The target is baseplate assembly protein W from Spartinivicinus, possibly a single domain of it.

Target sequence: MKTGTQANTGKTVSGIPYLQQRIQDALNTPLGSLVGHRDYGSRVYEIIDRNINPGFYMQVYIRLAEALNNPVNGLDDVKLKEMQLTCVENHQIEITCRFILLENGEPITMEGIIIEQ

Starting minibinder sequence: SNIRERMARLSREEKEQLAFLIEIIKYAEAMIKAFERLARAGKDPEKNREMAELYSELRDSHARQVERLLQ

Computed backbone of the complex, before any changes:
Amino acid sequence: MKTGTQANTGKTVSGIPYLQQRIQDALNTPLGSLVGHRDYGSRVYEIIDRNINPGFYMQVYIRLAEALNNPVNGLDDVKLKEMQLTCVENHQIEITCRFILLENGEPITMEGIIIEQ
Amino acid sequence: SNIRERMARLSREEKEQLAFLIEIIKYAEAMIKAFERLARAGKDPEKNREMAELYSELRDSHARQVERLLQ
């Protein structure tokens, strides 16, 4: 299981909380915005429409899948099985994702993934 | 299994969910065809095949959700 440093506490984190932090960081980082690492992040920032409809759902899903498949993001721990939009407000999208953990094939559910714009 | 019998028993919410899922699948299928067409035409073929694969995964995921709903 990968490890790192939690930004708000400075503590070493691992396991599912660290995976959720990494997913959230990638989704919240616009592609091209990090100097020196312009291929890190996601295209979620491109979504303009805030109305929940099939097109909006599709835009979020595809951009999530792209971010997970982008090797620069370092999210090869999991395979996406399902995504649900659980809350959409003016400046936040909340999703719940079902993943398979690739190291052992275990299903996991990750709730409360927040994408801010 | 008896899909016709299950469809007759769907609640209003389940019928709305089914319609949503089918709309996602139809959109995904249209996008798959578009990206495959671009790849066959030689337009950035590796990237366009990757996009077609992403939409294929989306289609398959939602097809499984339809299967579960009609189970």

Every structure and binding outcome described here was predicted by computation, not measured.

## Step 1: Positions 20, 55, 58 and 61

Due to Phe20Asn + Tyr55Phe + Leu58Ser + Ser61Phe, predicted binding was undermined. Neither the starting binder nor this variant could be placed reliably on the target, so contacts could not explain the difference. The starting design remained the parent sequence, the best so far and the basis for the next swaps.

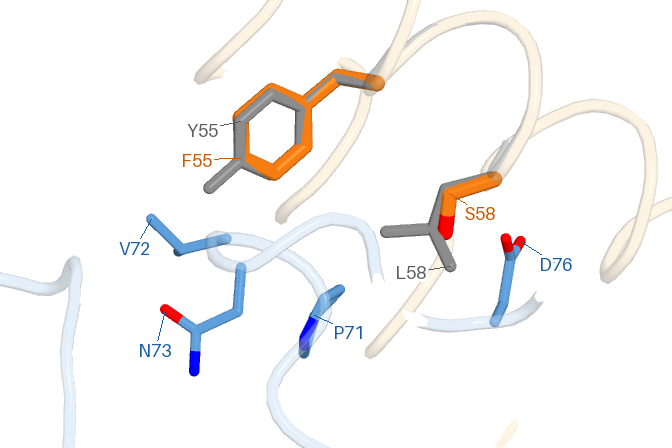
Leu58Ser and Tyr55Phe near target Pro71, Val72, Asn73 and Asp76, with the old binder laid onto the new pose, old side chains in gray, new ones in orange and target residues in blue. Here and below, any dashes link polar atoms that lie close in one sampled model; only those that persist from model to model count as bonds in the text.

## Step 2: Positions 27, 43, 51 and 57

For Tyr27Asn + Lys43Ile + Met51Lys + Glu57Asp, the computed verdict was strongly favorable, and this variant became the parent sequence. The binder now had a credible position on the target. Asn27, in its second helix, lay against target Met58, while Asp57, in its third helix, only grazed target Tyr61 and Lys79. Ile43, in a loop, and Lys51 made no lasting contact. Replacing a bulky tyrosine may have let the second helix approach the target, but no swap was tested alone.

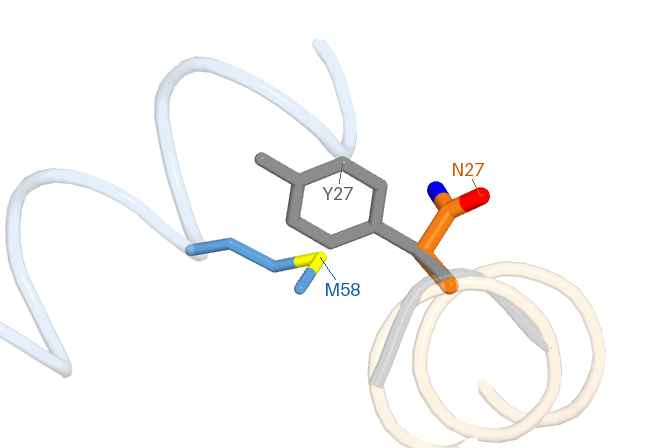
Tyr27Asn beside target Met58.

## Step 3: Position 50

The modeled complex suggested that Glu50Phe tightened binding, and the swap was kept. Glu50, in the binder's third helix, had made no persistent contact, whereas the phenylalanine rested against target Asn69. One turn along, binder Leu54 also gained a contact with target Ile62. An aromatic ring can lie against a side-chain amide, and here it probably extended the buried surface and helped seat the helix.

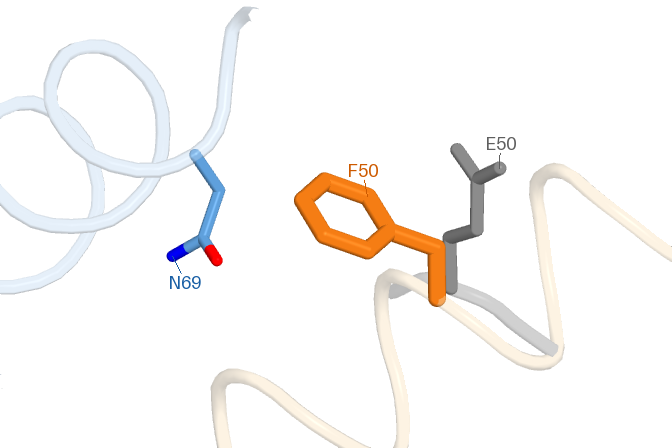
Glu50Phe beside target Asn69.

## Step 4: Positions 22 and 47

With Ile22Leu + Lys47Arg, the parent sequence was outperformed in the prediction, and both swaps were carried forward. Neither binder position engaged the target before or after, so the contacts did not explain the gain. Leucine generally suits helices better than isoleucine, which made an effect on the binder's own fold one possibility.

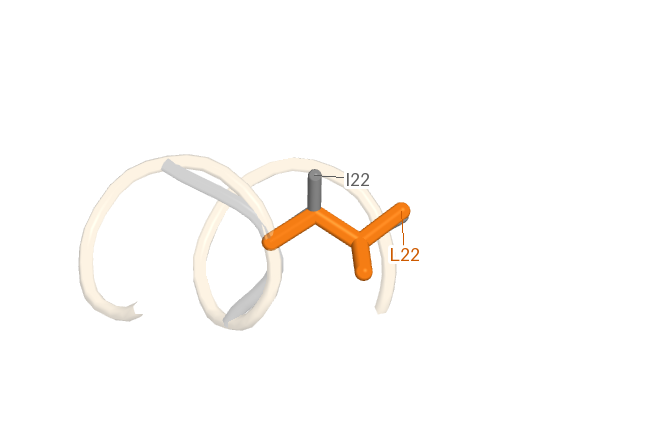
Ile22Leu, with no target residue near enough to draw.

## Step 5: Position 24

Due to Ile24Val, the predicted interaction was weakened, and the swap was set aside. Ile24, in the binder's second helix, had touched Pro54, Tyr57 and Met58 on a target helix. Valine, shorter by one carbon, kept Pro54 and Met58 but lost Tyr57. Binder Phe20 picked up target Asn53, yet this apparently did not make up for the looser hydrophobic fit in this background.

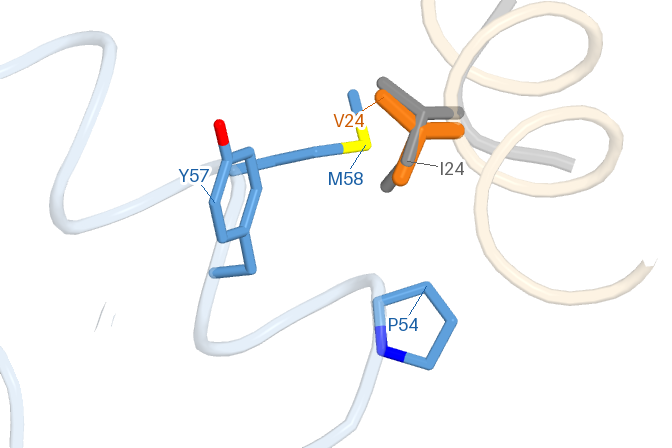
Ile24Val among target Pro54, Tyr57 and Met58.

## Step 6: Positions 24, 31, 34 and 62

Looking at Ile24Val + Met31Lys + Ala34Phe + His62Leu, the computed verdict was favorable, and the variant became the parent sequence. This time Val24 held target Pro54 and Tyr57 and let go of Met58. Binder Lys31 reached that methionine, as Met31 had not, plausibly using the nonpolar stem of its side chain. Phe34 made no sustained contact.

In the binder's third helix, His62 had hydrogen-bonded to target Tyr57 and touched target Tyr61. Leu62 kept only a nonpolar contact with Tyr57. Meanwhile, binder Phe20 gained target Ile52 and Asn53. Since Ile24Val alone had been unfavorable, the other swaps apparently outweighed its cost or changed its surroundings, though none could be credited individually.

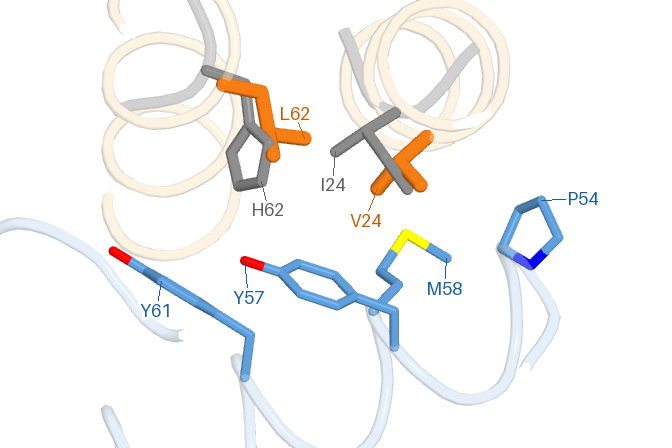
Ile24Val and His62Leu with target Pro54, Tyr57, Met58 and Tyr61.

## Step 7: Position 53

The model suggested that Glu53Arg left binding essentially unchanged, so the parent sequence stayed. Neither side chain at this third-helix position engaged the target. Even a charge reversal mattered little, presumably because there was no target partner to attract or repel.

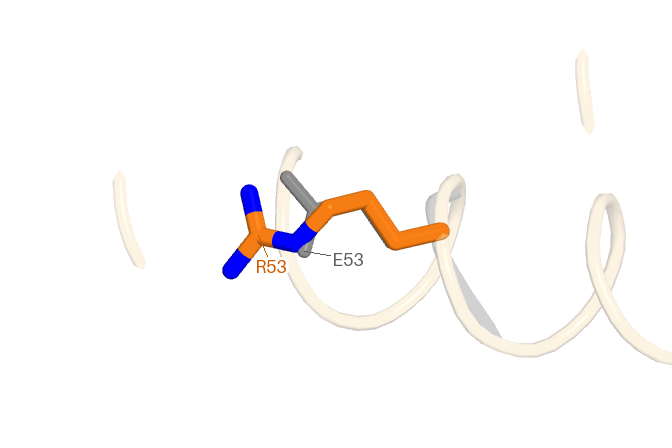
Glu53Arg, with no target residue within drawing distance.

## Step 8: Positions 23 and 54

Against Glu23Asp + Leu54Met, the parent sequence remained the better predicted binder. Binder Asp23 still touched target Pro54, as the glutamate had. Binder Leu54 had sat against target Ile62 and Ala65, whereas methionine touched Ala65 and Glu66. Trading a hydrophobic neighbor for a charged one was a plausible cost, although the shorter side chain at 23 could also have contributed.

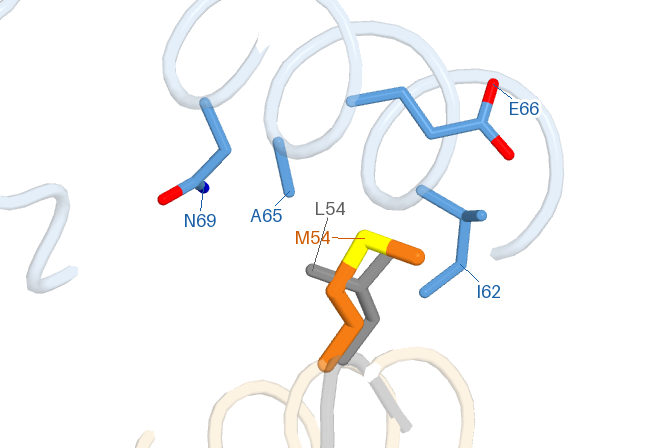
Leu54Met near target Ile62, Ala65, Glu66 and Asn69.

## Step 9: Positions 7 and 13

With Met7Ile + Glu13Ala, the predicted interaction was largely undisturbed, and the pair was not kept. These positions, in the binder's first and second helices respectively, had no regular contact with the target in either form, which fitted the neutral result.

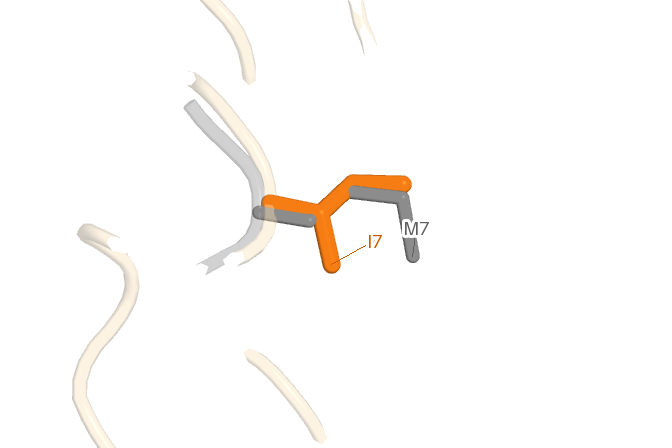
Met7Ile, with no target residue close enough to show.

## Step 10: Positions 23, 28, 50 and 64

For Glu23Ile + Ala28Tyr + Phe50Thr + Arg64Asp, the computed verdict was strongly unfavorable, and the parent sequence was retained. The variant had no dependable placement, so only the old contacts offered clues. Binder Glu23 had touched target Pro54, and Phe50 had covered target Asn69. Ala28 had just brushed target Met58, and a tyrosine there may have been too large.

Binder Arg64 had donated a hydrogen bond to the backbone of Lys81, in a target strand, despite the lysine's nearby positive charge. Aspartate would remove that repulsion, but it is short and normally cannot donate such a bond. Any of these changes could have contributed.

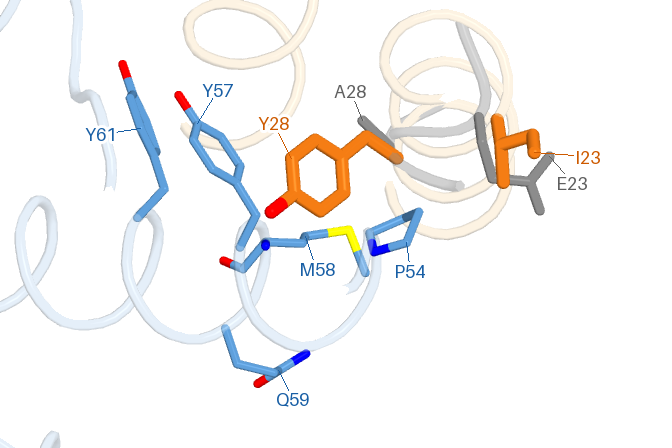
Ala28Tyr and Glu23Ile near target Pro54, Tyr57, Met58, Gln59 and Tyr61, with the variant laid onto the earlier design's pose.

## Step 11: Positions 12 and 13

The modeled complex suggested that Arg12Pro + Glu13Ala made little difference to binding, and neither swap was adopted. Both positions lay at the start of the binder's second helix and did not engage the target before or after. Proline usually disrupts a helix but is often accepted in its first turn, which may explain the tolerance.

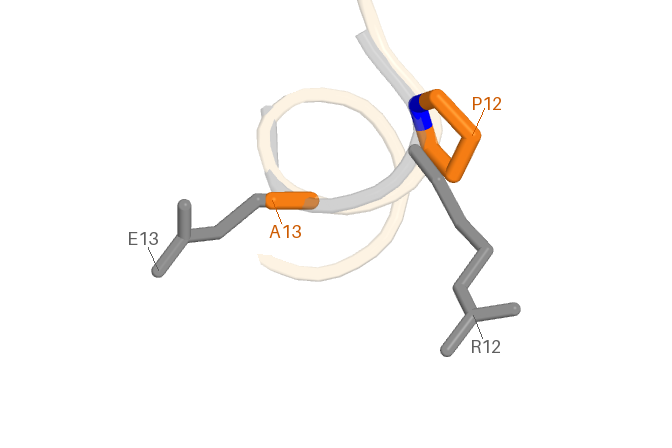
Arg12Pro and Glu13Ala, with no target residue near enough to draw.

## Step 12: Positions 20 and 54

Set against Phe20Ile + Leu54Trp, the parent sequence was by far the better predicted binder and stayed in place. The variant could no longer be positioned with confidence. Binder Phe20 had spread across target Ile52, Asn53, Pro54 and Tyr57, a surface that the smaller isoleucine might not cover. Binder Leu54 had fitted against target Ile62 and Ala65, where tryptophan might not find room. Lost coverage, crowding or both could have been responsible.

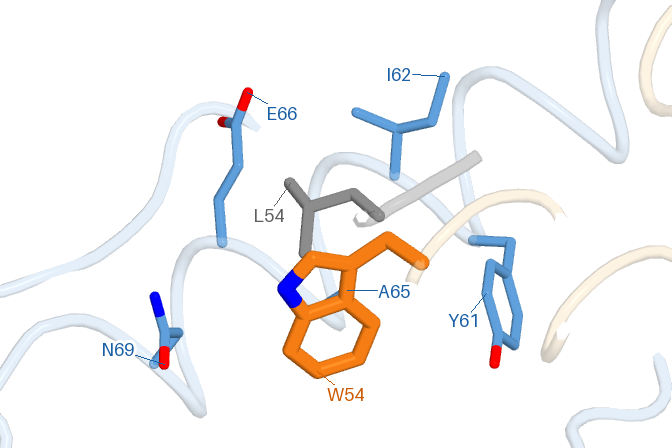
Leu54Trp near target Tyr61, Ile62, Ala65, Glu66 and Asn69.

## Step 13: Position 58

Due to Leu58Phe, the predicted interaction was severely undermined, and leucine was retained. In the middle of the binder's third helix, phenylalanine touched the same target residues as leucine had: Tyr57, Met58 and Tyr61. The differences lay elsewhere. Binder Phe20 lost target Ile52, and binder Ser61 lost its hydrogen bond to the backbone of target Lys81. A new hydrogen bond from binder Tyr55 to target Gln59 did not compensate.

The larger, rigid ring probably shifted the binder on the target. A swap could therefore preserve its own contacts while disturbing the fit some distance away.

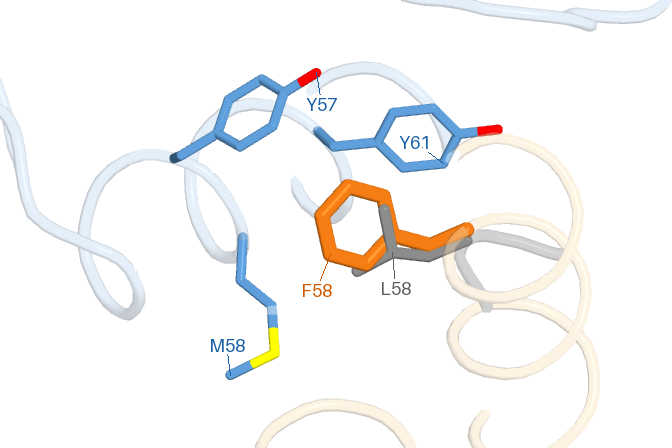
Leu58Phe against target Tyr57, Met58 and Tyr61.

## Step 14: Position 46

Looking at Glu46Ala, the computed verdict was neutral, and the parent sequence was unchanged. Near the start of the binder's third helix, neither glutamate nor alanine held any contact with the target, so the charge seemed dispensable.

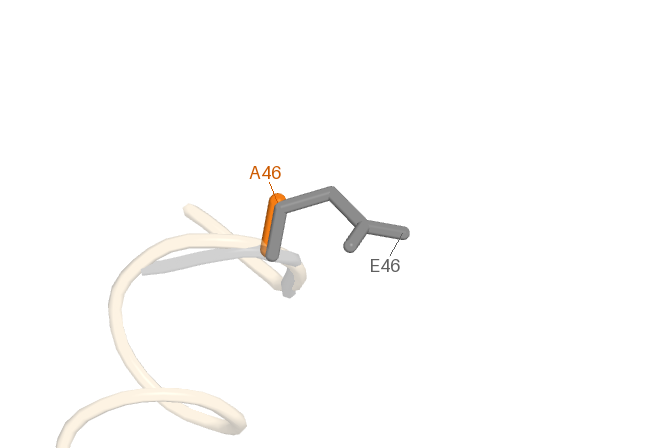
Glu46Ala, with no target residue within drawing distance.

## Step 15: Positions 24, 28, 50 and 58

The model suggested that Val24Ile + Ala28Leu + Phe50His + Leu58Tyr greatly loosened binding, and the set was dropped. No trustworthy arrangement of the complex emerged. Binder Val24, Ala28 and Leu58 had all bordered the target patch running from Pro54 to Tyr61, and each was enlarged, while histidine replaced the ring that had rested on target Asn69. Given step 13, Tyr58 was a likely source of crowding. Ile24 was a weaker suspect, having been accommodated earlier.

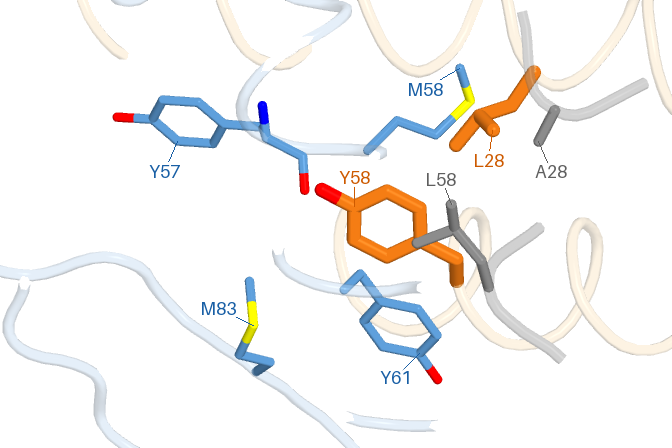
Leu58Tyr and Ala28Leu near target Tyr57, Met58, Tyr61 and Met83.

## Step 16: Positions 3 and 48

With Ile3Val + Asn48Ser, the parent sequence was roughly matched in the prediction and was not replaced. Both swaps were conservative, and neither position, in the binder's first and third helices respectively, engaged the target before or after.

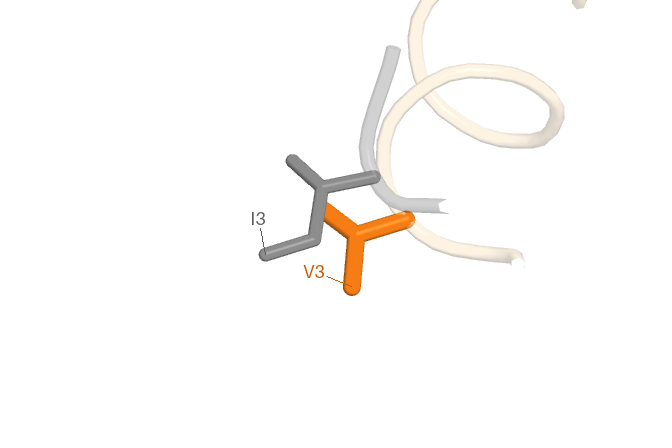
Ile3Val, with no target residue close enough to show.

## Step 17: Positions 27, 28, 61 and 64

Due to Asn27Tyr + Ala28Ile + Ser61Val + Arg64Tyr, predicted binding fell sharply, and the parent sequence stood. The variant had no reliable binding position. Binder Asn27 and Ala28 had lain beside target Met58, and both became bulkier, with position 27 regaining its original tyrosine. Binder Ser61 and Arg64 had been hydrogen-bonded to the backbone of target Lys81. Valine has no side-chain donor, and tyrosine differs from arginine in reach and geometry. Crowding and lost hydrogen bonds were both plausible causes, but could not be separated.

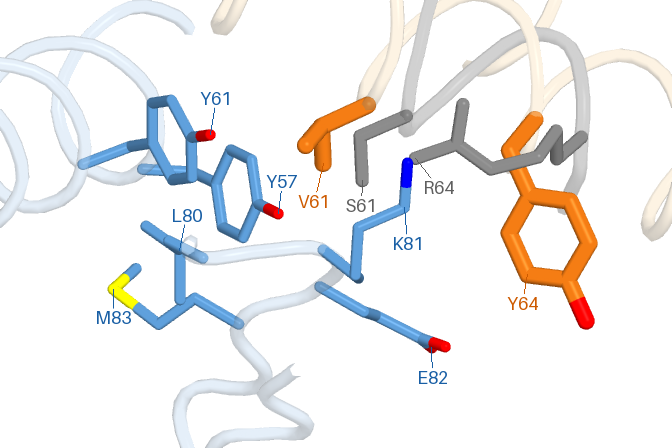
Ser61Val and Arg64Tyr near target Tyr57, Tyr61, Leu80, Lys81, Glu82 and Met83.

## The resulting design

The best design overall came from step 6 and combined the swaps of steps 2, 3, 4 and 6. It was predicted to bind far better than the start, with a confidently modeled interface.

Final sequence: SNIRERMARLSREEKEQLAFLLEVIKNAEAKIKFFERLARAGIDPERNRFKAELYSDLRDSLARQVERLLQ

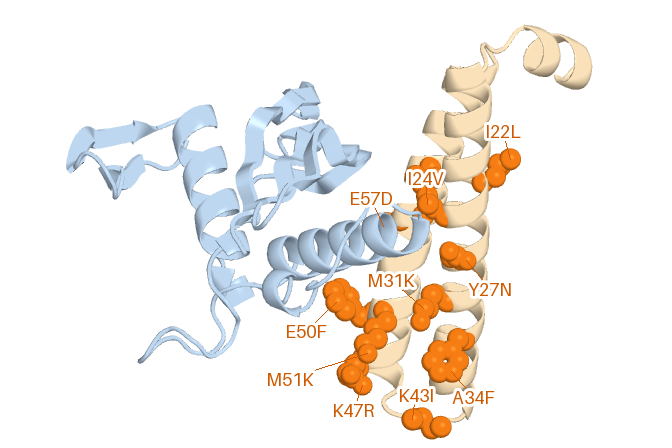
The whole final complex, with the target in pale blue, the binder in pale orange and side chains that differ from the start as orange spheres.

## What the predictions favored

The predictions favored closely fitting, mostly nonpolar side chains along the target helix from Pro54 to Asn69. The binder's second helix supplied a broad ring, Phe20, over target Ile52, Asn53, Pro54 and Tyr57, with Glu23 and Val24 also at Pro54. Position 24 suited a branched aliphatic residue, with valine succeeding only alongside other swaps. Binder Asn27 and Lys31 flanked target Met58.

On the third helix, the clearest preferences were phenylalanine over glutamate at 50, facing target Asn69, and leucine over phenylalanine at 58, facing target Tyr57, Met58 and Tyr61. Binder Leu54 met target Ile62 and Ala65, Tyr55 met target Met58 and Ile62, and Leu62 met target Tyr57. The neighboring target strand drew polar partners: binder Ser61 and Arg64 donated hydrogen bonds to the Lys81 backbone, Gln65 lay against Glu82, and Arg68 formed a salt bridge with it. These polar contacts were never tested singly.

Above all, the predictions argued against an aromatic ring at binder position 58. Variants that enlarged Ala28, restored Tyr27, or replaced Phe20, Glu23, Leu54, Ser61 or Arg64 also fared worse, though always with several swaps at once. Changes at binder positions 3, 7, 12, 13, 46, 48 and 53, which did not engage the target, made little predicted difference.